Interviewer: The target is a Nif11 domain-containing protein from an unclassified Synechococcus.

Target sequence: MSEEQLNAFREKVQSDALLQGQLKVAADVEAVAAIAAENGFHLKPDNALRMLMWEFQEAELEGGD

Starting minibinder: SPPRRELESLALYIVLLLILLGDNEDILESIKERLRREAREYGDEAIRELIRMLRRFKRGLRREFPGSRVARNTIRALDEVIEVFEEAIA

In silico complex, binder last:
């Protein structure tokens, strides 16, 4: 899923109290992705994970804070 | 102590929740309370590693998205979660 789909899903979440309730009790990334899929959004954790891994790689090179 | 891969997955999960829900103060408090309870099970070194990962992501958001309202709101929520973890190891 593109960053555009993540932003679109986020906007739907902001306006939908039932969806907020479902996400609040989701236990992991896979549960979040399943809820998104039920709403027509195909979250791929790879895009968000890629951003985290890039930041983690930079932290290792710089030695932290 | 969980392996680094599992800590990265947990950090990703936290960040995704905060991007999606962090603007709602009641939900953010519920997330913080759950993480406070779960932190008791992780151990101090794992929590320190999580804090480092969350701080790095926060710096990345600030650097890559300096004008984004979503990024600013996510950074605020990340600061609150980091505080929960800092209190857990204090």
């Amino acid at each position: 899923m593109s960053e555009e789909q993540l932003n679109a899903f986020r906007e739907k979440v902001q306006s939908d109290a039932l969806l907020q309730g479902q996400l609040k009790v989701a236990a992991d990334v896979e549960a979040v992705a399943a809820i998104a899929a039920e709403n027509g959004f195909h979250l791929k954790p790879d895009n968000a994970l890629r951003m985290l891994m890039w930041e983690f790689q930079e932290a290792e090179l710089e030695g932290g804070d | 102590s969980p392996p680094r891969r599992e800590l990265e997955s947990l950090a990703l999960y936290i960040v995704l929740l905060l991007i999606l829900l962090g603007d709602n103060e009641d939900i953010l408090e519920s997330i913080k309370e759950r993480l406070r309870r779960e932190a008791r099970e992780y151990g101090d070194e794992a929590i320190r590693e999580l804090i480092r990962m969350l701080r790095r992501f926060k710096r990345g958001l600030r650097r890559e998205f300096p004008g984004s309202r979503v990024a600013r709101n996510t950074i605020r929520a990340l600061d609150e979660v980091i505080e929960v973890f800092e209190e857990a190891i204090a």

Designer: All structures and binding effects here are computed estimates, untested by experiment.

Interviewer: What happens with Ala11→Asp, Leu17→Phe and Leu20→Phe in the binder's first helix?

Designer: The step is predicted to be harmful. Leu20 originally rests against target Phe9, Arg10 and Leu23, while Ala11 and Leu17 only graze the target. The variant has no reliable pose, so crowding by the rings or an awkward charge is only a guess.

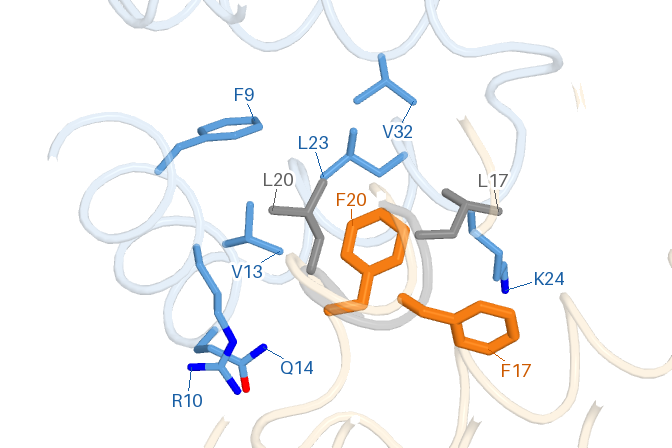
Leu20→Phe and Leu17→Phe overlaid on the baseline pose near target Phe9, Arg10 and Leu23, with old side chains gray, new ones orange and the target blue. In every panel, a dashed line is a polar contact in that particular model; the discussion ignores those that don't recur across predictions.

Interviewer: And Asp26→Glu with Arg34→Ile in helix 2?

Designer: That pair is expected to be harmful, with no dependable pose. Asp26 has no steady partner, but Arg34 hydrogen-bonds to the backbone of target Lys24, which isoleucine's side chain cannot do.

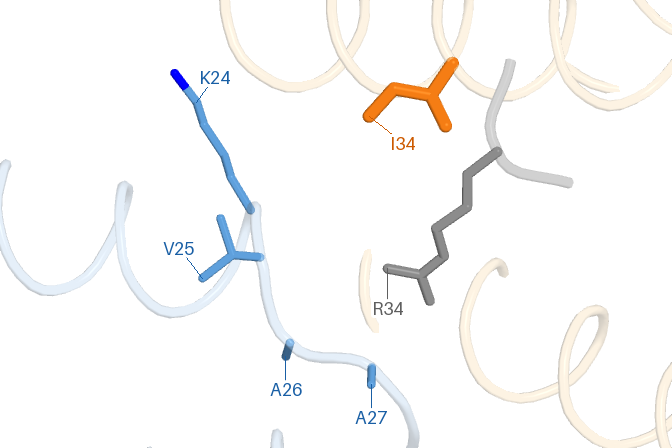
Arg34→Ile near target Lys24 and Ala26.

Interviewer: What about Arg34→Tyr with Arg56→Tyr in helix 3?

Designer: The prediction is harmless, with no gain, so the baseline stays. Tyr34 loses the backbone bond, and position 56 trades a salt bridge with target Glu62 for packing on target Phe56. As the pose shifts, binder Tyr13 gains backbone bonds that may compensate. Arg34 thus seems dispensable here.

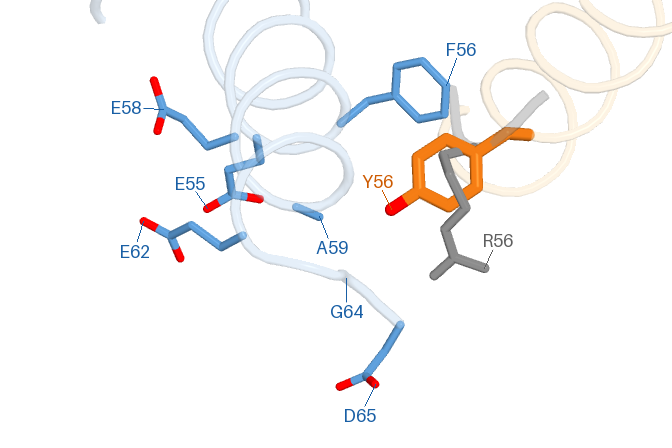
Arg56→Tyr near target Phe56 and Glu62.

Interviewer: How do Val15→Thr, Leu21→Glu and Ser30→Tyr fare?

Designer: They are predicted to be harmful, and the binder's placement becomes uncertain. Positions 15 and 30 offer little contact, but Leu21 lies against target Gln20 and Leu23, where a charge may fit poorly.

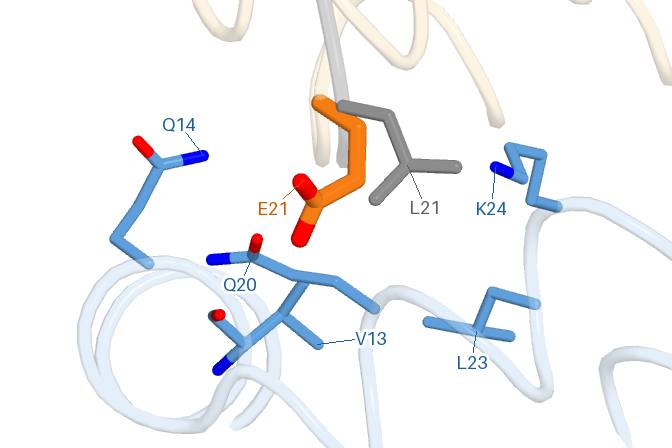
Leu21→Glu overlaid on the baseline pose near target Gln20 and Leu23.

Interviewer: What of Leu12→Phe and Leu17→Pro in helix 1?

Designer: Harmful, by prediction, and no convincing pose emerges. Leu12 nestles against target Val29, Ala48 and Leu49, where a ring may be too bulky. Proline could also disrupt the helix, since it lacks a backbone NH.

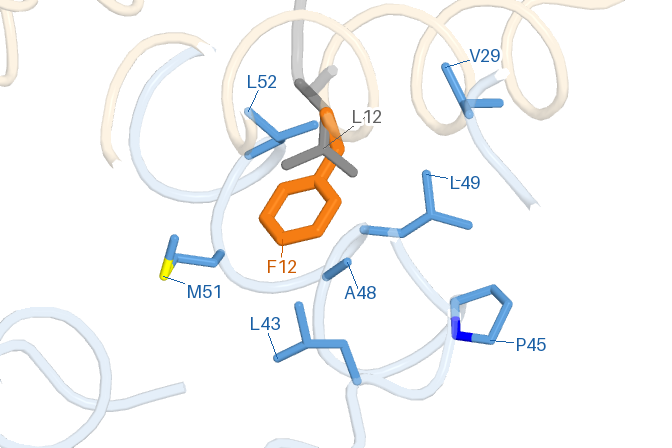
Leu12→Phe near target Val29, Ala48 and Leu49.

Interviewer: And Ser30→Asp in helix 2 with Met53→Ile in helix 3?

Designer: This step is predicted to be helpful and becomes the baseline. Serine only brushes target Lys24, whereas aspartate packs against it and forms a salt bridge. Ile53 gives up methionine's contact with target Phe56, and the pose shifts, bringing binder Leu21 against target Lys24 too. The charge pairing is a plausible cause, though it isn't isolated.

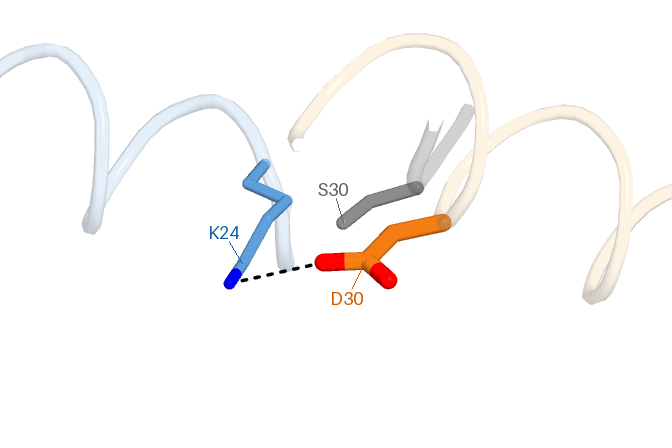
Ser30→Asp beside target Lys24.

Interviewer: What do Tyr13→Leu and Leu18→Ala do in helix 1?

Designer: They are predicted to be very helpful, and both carry forward. Tyr13 hydrogen-bonds to the backbone of target Ala26 and lies along target Ala27 and Asp28; leucine keeps only the Asp28 contact. Binder Leu16 moves from target Val32 to Val29, and position 18 has no steady contact either way. Less bulk may let the helix settle, but the contacts don't explain so large a gain.

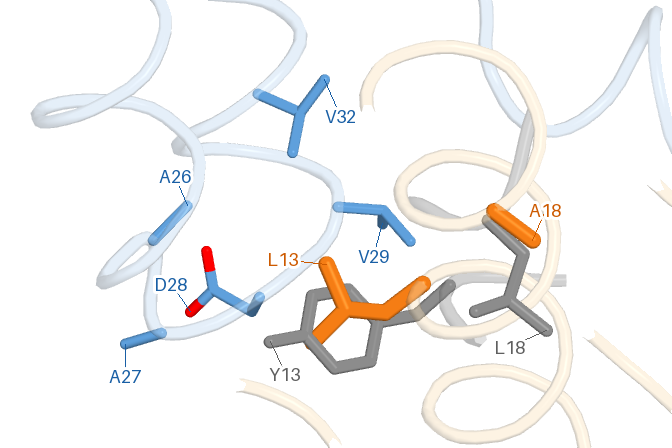
Tyr13→Leu and Leu18→Ala with target Ala26, Asp28 and Val29.

Interviewer: From there, what about Leu12→Phe with Leu13→Ile?

Designer: The model rates that very harmful. Phe12 keeps target Val29 but loses Leu49, Ile13 still meets target Asp28, and the pose shifts. The ring may fit this patch poorly, though isoleucine's branching is also less favorable in a helix.

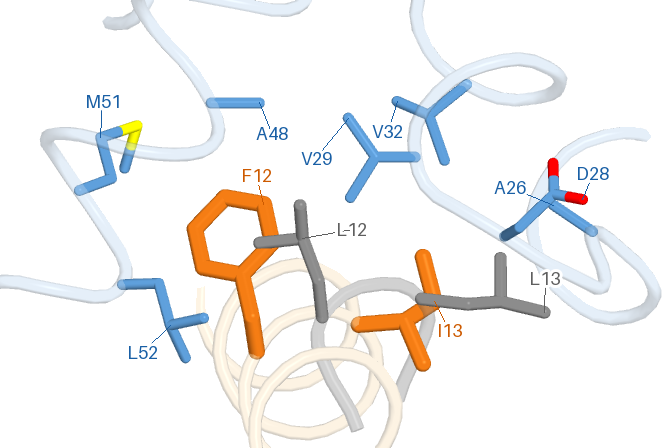
Leu12→Phe and Leu13→Ile near target Asp28 and Val29.

Interviewer: And Leu12→Pro with Ile27→Phe in helix 2?

Designer: That is predicted to be very harmful, leaving no trustworthy pose. Proline probably distorts the helix where Leu12 meets target Val29 and Leu49. Phenylalanine may also disturb Ile27's fit against target Gln20 and Lys24.

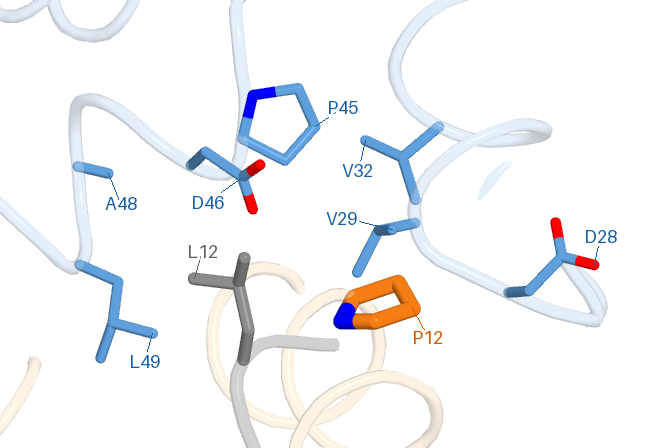
Leu12→Pro overlaid on the baseline pose near target Val29 and Leu49.

Interviewer: What follows from Val15→Ile, plus Gly43→Pro and Phe65→Arg in the loops?

Designer: A helpful step, by prediction, and all three join the baseline. Phe65 merely leans on target Glu3, while arginine complements its charge with a salt bridge. Positions 15 and 43 have no steady target contact, although they could help by stabilizing the binder.

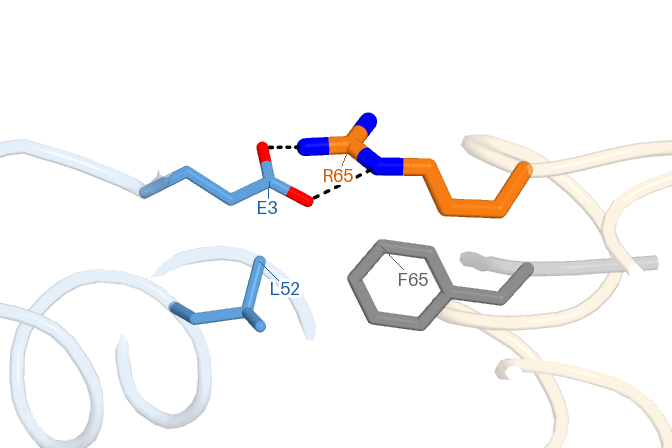
Phe65→Arg near target Glu3.

Interviewer: How about Asp30→Val, Gly60→Ile and Arg65→Phe?

Designer: Together they are expected to be harmful. The salt bridges to target Lys24 and Glu3 disappear. Ile60, in helix 3, gains packing on target Phe56, and Phe65 rests on target Glu3, but these apparently cannot replace the charge pairs.

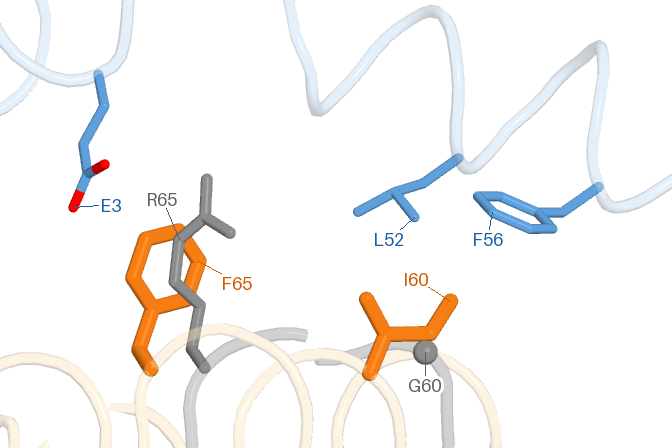
Gly60→Ile and Arg65→Phe near target Phe56 and Glu3.

Interviewer: And Leu20→Ala with Arg65→Tyr?

Designer: The predicted effect is very harmful. Alanine still reaches target Phe9 but loses Arg10 and Leu23, probably leaving a gap. Tyr65 abandons the bridge to target Glu3 and only skims target Met51. The pose shifts, and either loss could be responsible.

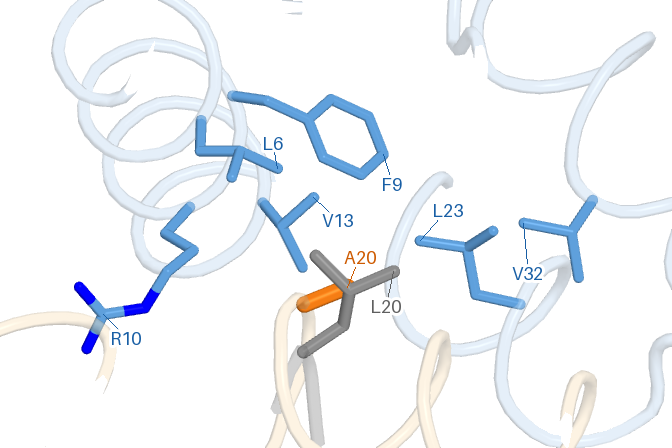
Leu20→Ala near target Phe9, Arg10 and Leu23.

Interviewer: What about Leu13→Ala with Ile31→Leu in helix 2?

Designer: This pair is predicted to be harmful. Ala13 keeps target Asp28 and adds Val29, binder Leu17 gains target Leu23 and Val32, and position 31 still only grazes target Lys24. These contacts don't explain the decline, but they caution against assuming that smaller is always better at 13.

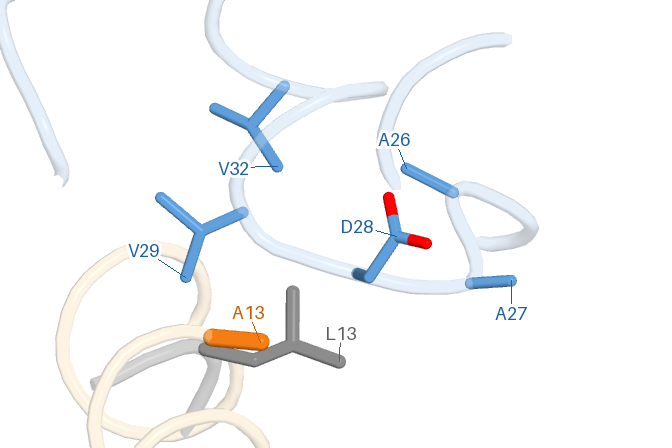
Leu13→Ala near target Asp28 and Val29.

Interviewer: What comes of Arg5→Asp, Arg34→Tyr and Arg56→Leu?

Designer: They come out harmful in the prediction. Tyr34 loses arginine's backbone bonds to target Lys24 and Ala26, and position 56 moves from target Gln57 to Glu55 and Phe56 as the pose shifts. Position 5 stays clear. Tyr34 is tolerated in an earlier pairing, so removing this much positive charge against an acidic target may matter more.

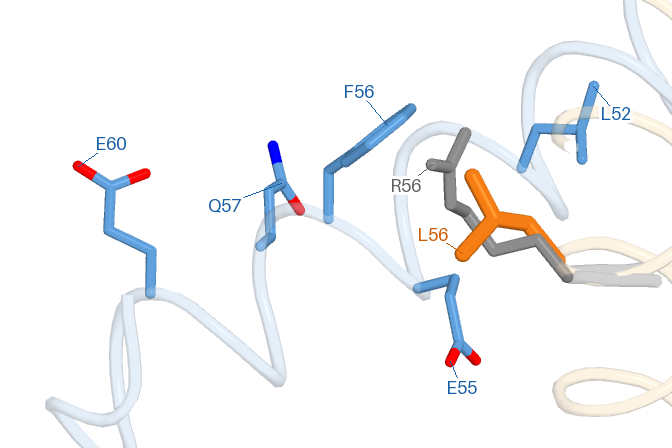
Arg56→Leu near target Glu55, Phe56 and Gln57.

Interviewer: And Asp23→Pro in the first loop, with Arg59→Ser in helix 3?

Designer: That step is predicted to be very harmful. Proline removes the salt bridge to target Arg10, while position 59 has no steady partner either way. The pose shifts, pulling binder Leu21 off target Leu23 and Lys24, and binder Val70 off target Arg10. I infer that Asp23's charge, or its loop's shape, helps seat this region.

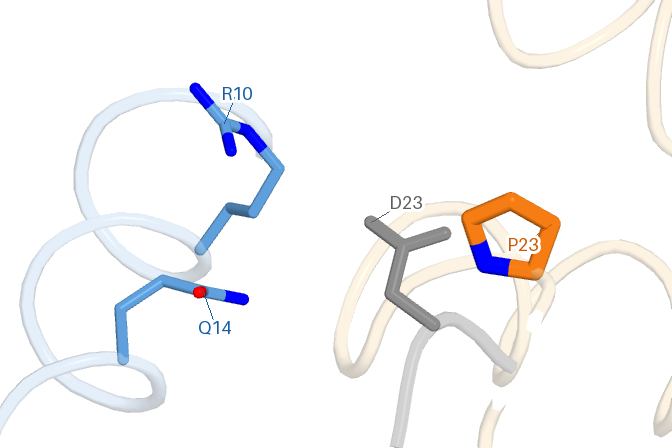
Asp23→Pro near target Arg10 and Gln14.

Interviewer: How does Ile31→Leu fare with Phe57→Leu and Leu61→His in helix 3?

Designer: The combination is expected to be harmful. Position 57 switches from target Leu52 to Met53, and positions 31 and 61 lose their faint contacts with target Lys24 and Phe56, respectively. The larger ring may cover this nonpolar surface better.

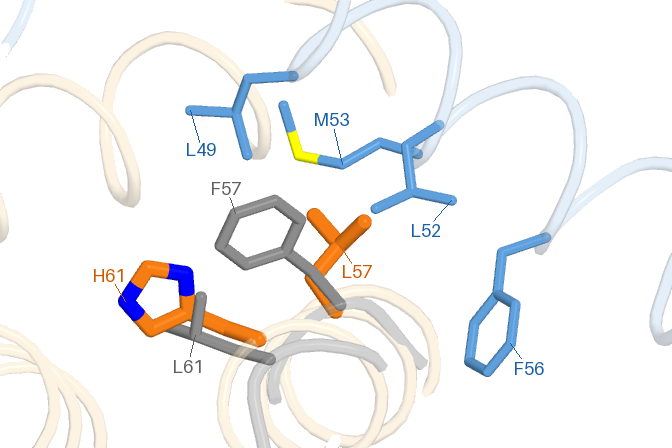
Phe57→Leu and Leu61→His near target Leu52, Met53 and Phe56.

Interviewer: What about Arg4→Met and Leu20→Glu in helix 1?

Designer: Very harmful, the model predicts, and it cannot place the binder reliably. Arg4 has no steady contact in the baseline, so suspicion falls on burying glutamate against target Phe9 and Leu23, even with Arg10 nearby.

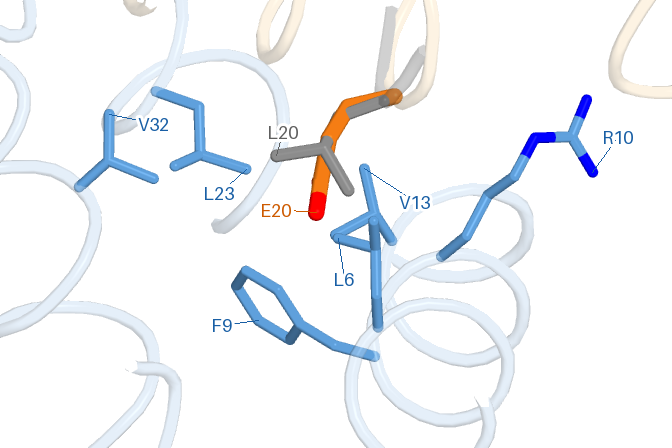
Leu20→Glu overlaid on the baseline pose near target Phe9, Arg10 and Leu23.

Interviewer: And Leu21→Gln, Phe57→Gln and Arg63→Leu?

Designer: These are predicted to be very harmful, with no settled pose. Polar glutamines replace Leu21, against target Gln20, Leu23 and Lys24, and Phe57, against target Leu52, probably weakening hydrophobic packing. Arg63 has no steady partner to lose.

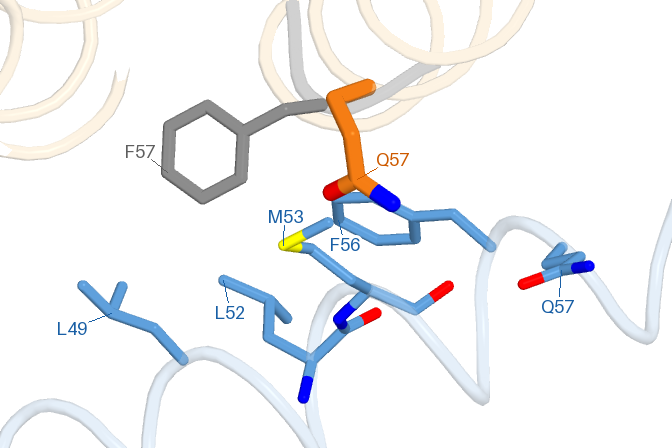
Phe57→Gln overlaid on the baseline pose near target Leu52 and Met53.

Interviewer: What do Ile27→Tyr, Arg56→Lys and Leu61→Arg bring?

Designer: A harmful change, according to the prediction. Tyr27 retains target Gln20 and Lys24, Lys56 swaps packing on target Gln57 for a salt bridge with Glu60, and Arg61 loses leucine's slight touch on target Phe56. The contacts offer no clear cause, and a new salt bridge evidently guarantees nothing.

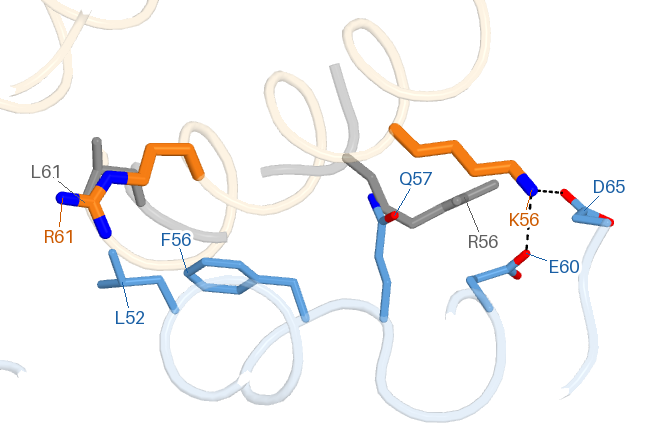
Arg56→Lys and Leu61→Arg near target Phe56, Gln57 and Glu60.

Interviewer: Which design is best overall?

Designer: The one carrying Tyr13→Leu, Val15→Ile, Leu18→Ala, Ser30→Asp, Gly43→Pro, Met53→Ile and Phe65→Arg. It is predicted to be far better than the start, with a confidently modeled interface.

Its sequence: SPPRRELESLALLIILLAILLGDNEDILEDIKERLRREAREYPDEAIRELIRILRRFKRGLRRERPGSRVARNTIRALDEVIEVFEEAIA

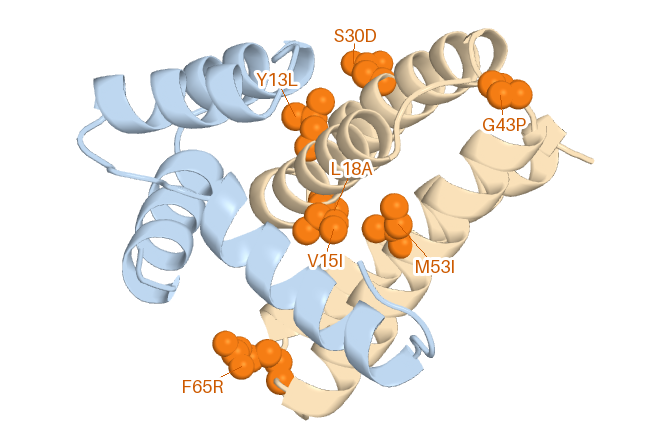
The final complex, with the target pale blue, the binder pale orange and side chains that differ from the start as orange spheres.

Interviewer: What does this target want from a binder?

Designer: The predictions favor leucines along helix 1: Leu12 on target Val29 and Leu49, Leu13 on target Asp28, Leu16 on target Val29, Leu20 on target Phe9, Arg10 and Leu23, and Leu21 on target Gln20, Leu23 and Lys24. Binder Ile27 and Phe57 extend the nonpolar packing to target Lys24 and Leu52, respectively.

Around these, they favor complementary charges: binder Asp23 for target Arg10, Asp30 for target Lys24, and Arg65 for target Glu3. They disfavor prolines in helix 1 or at 23, resizing Leu12 or Leu20, polar residues at 20, 21 or 57, and trading those salt bridges for nonpolar contact. Every step combines mutations, so each single-position preference remains an inference.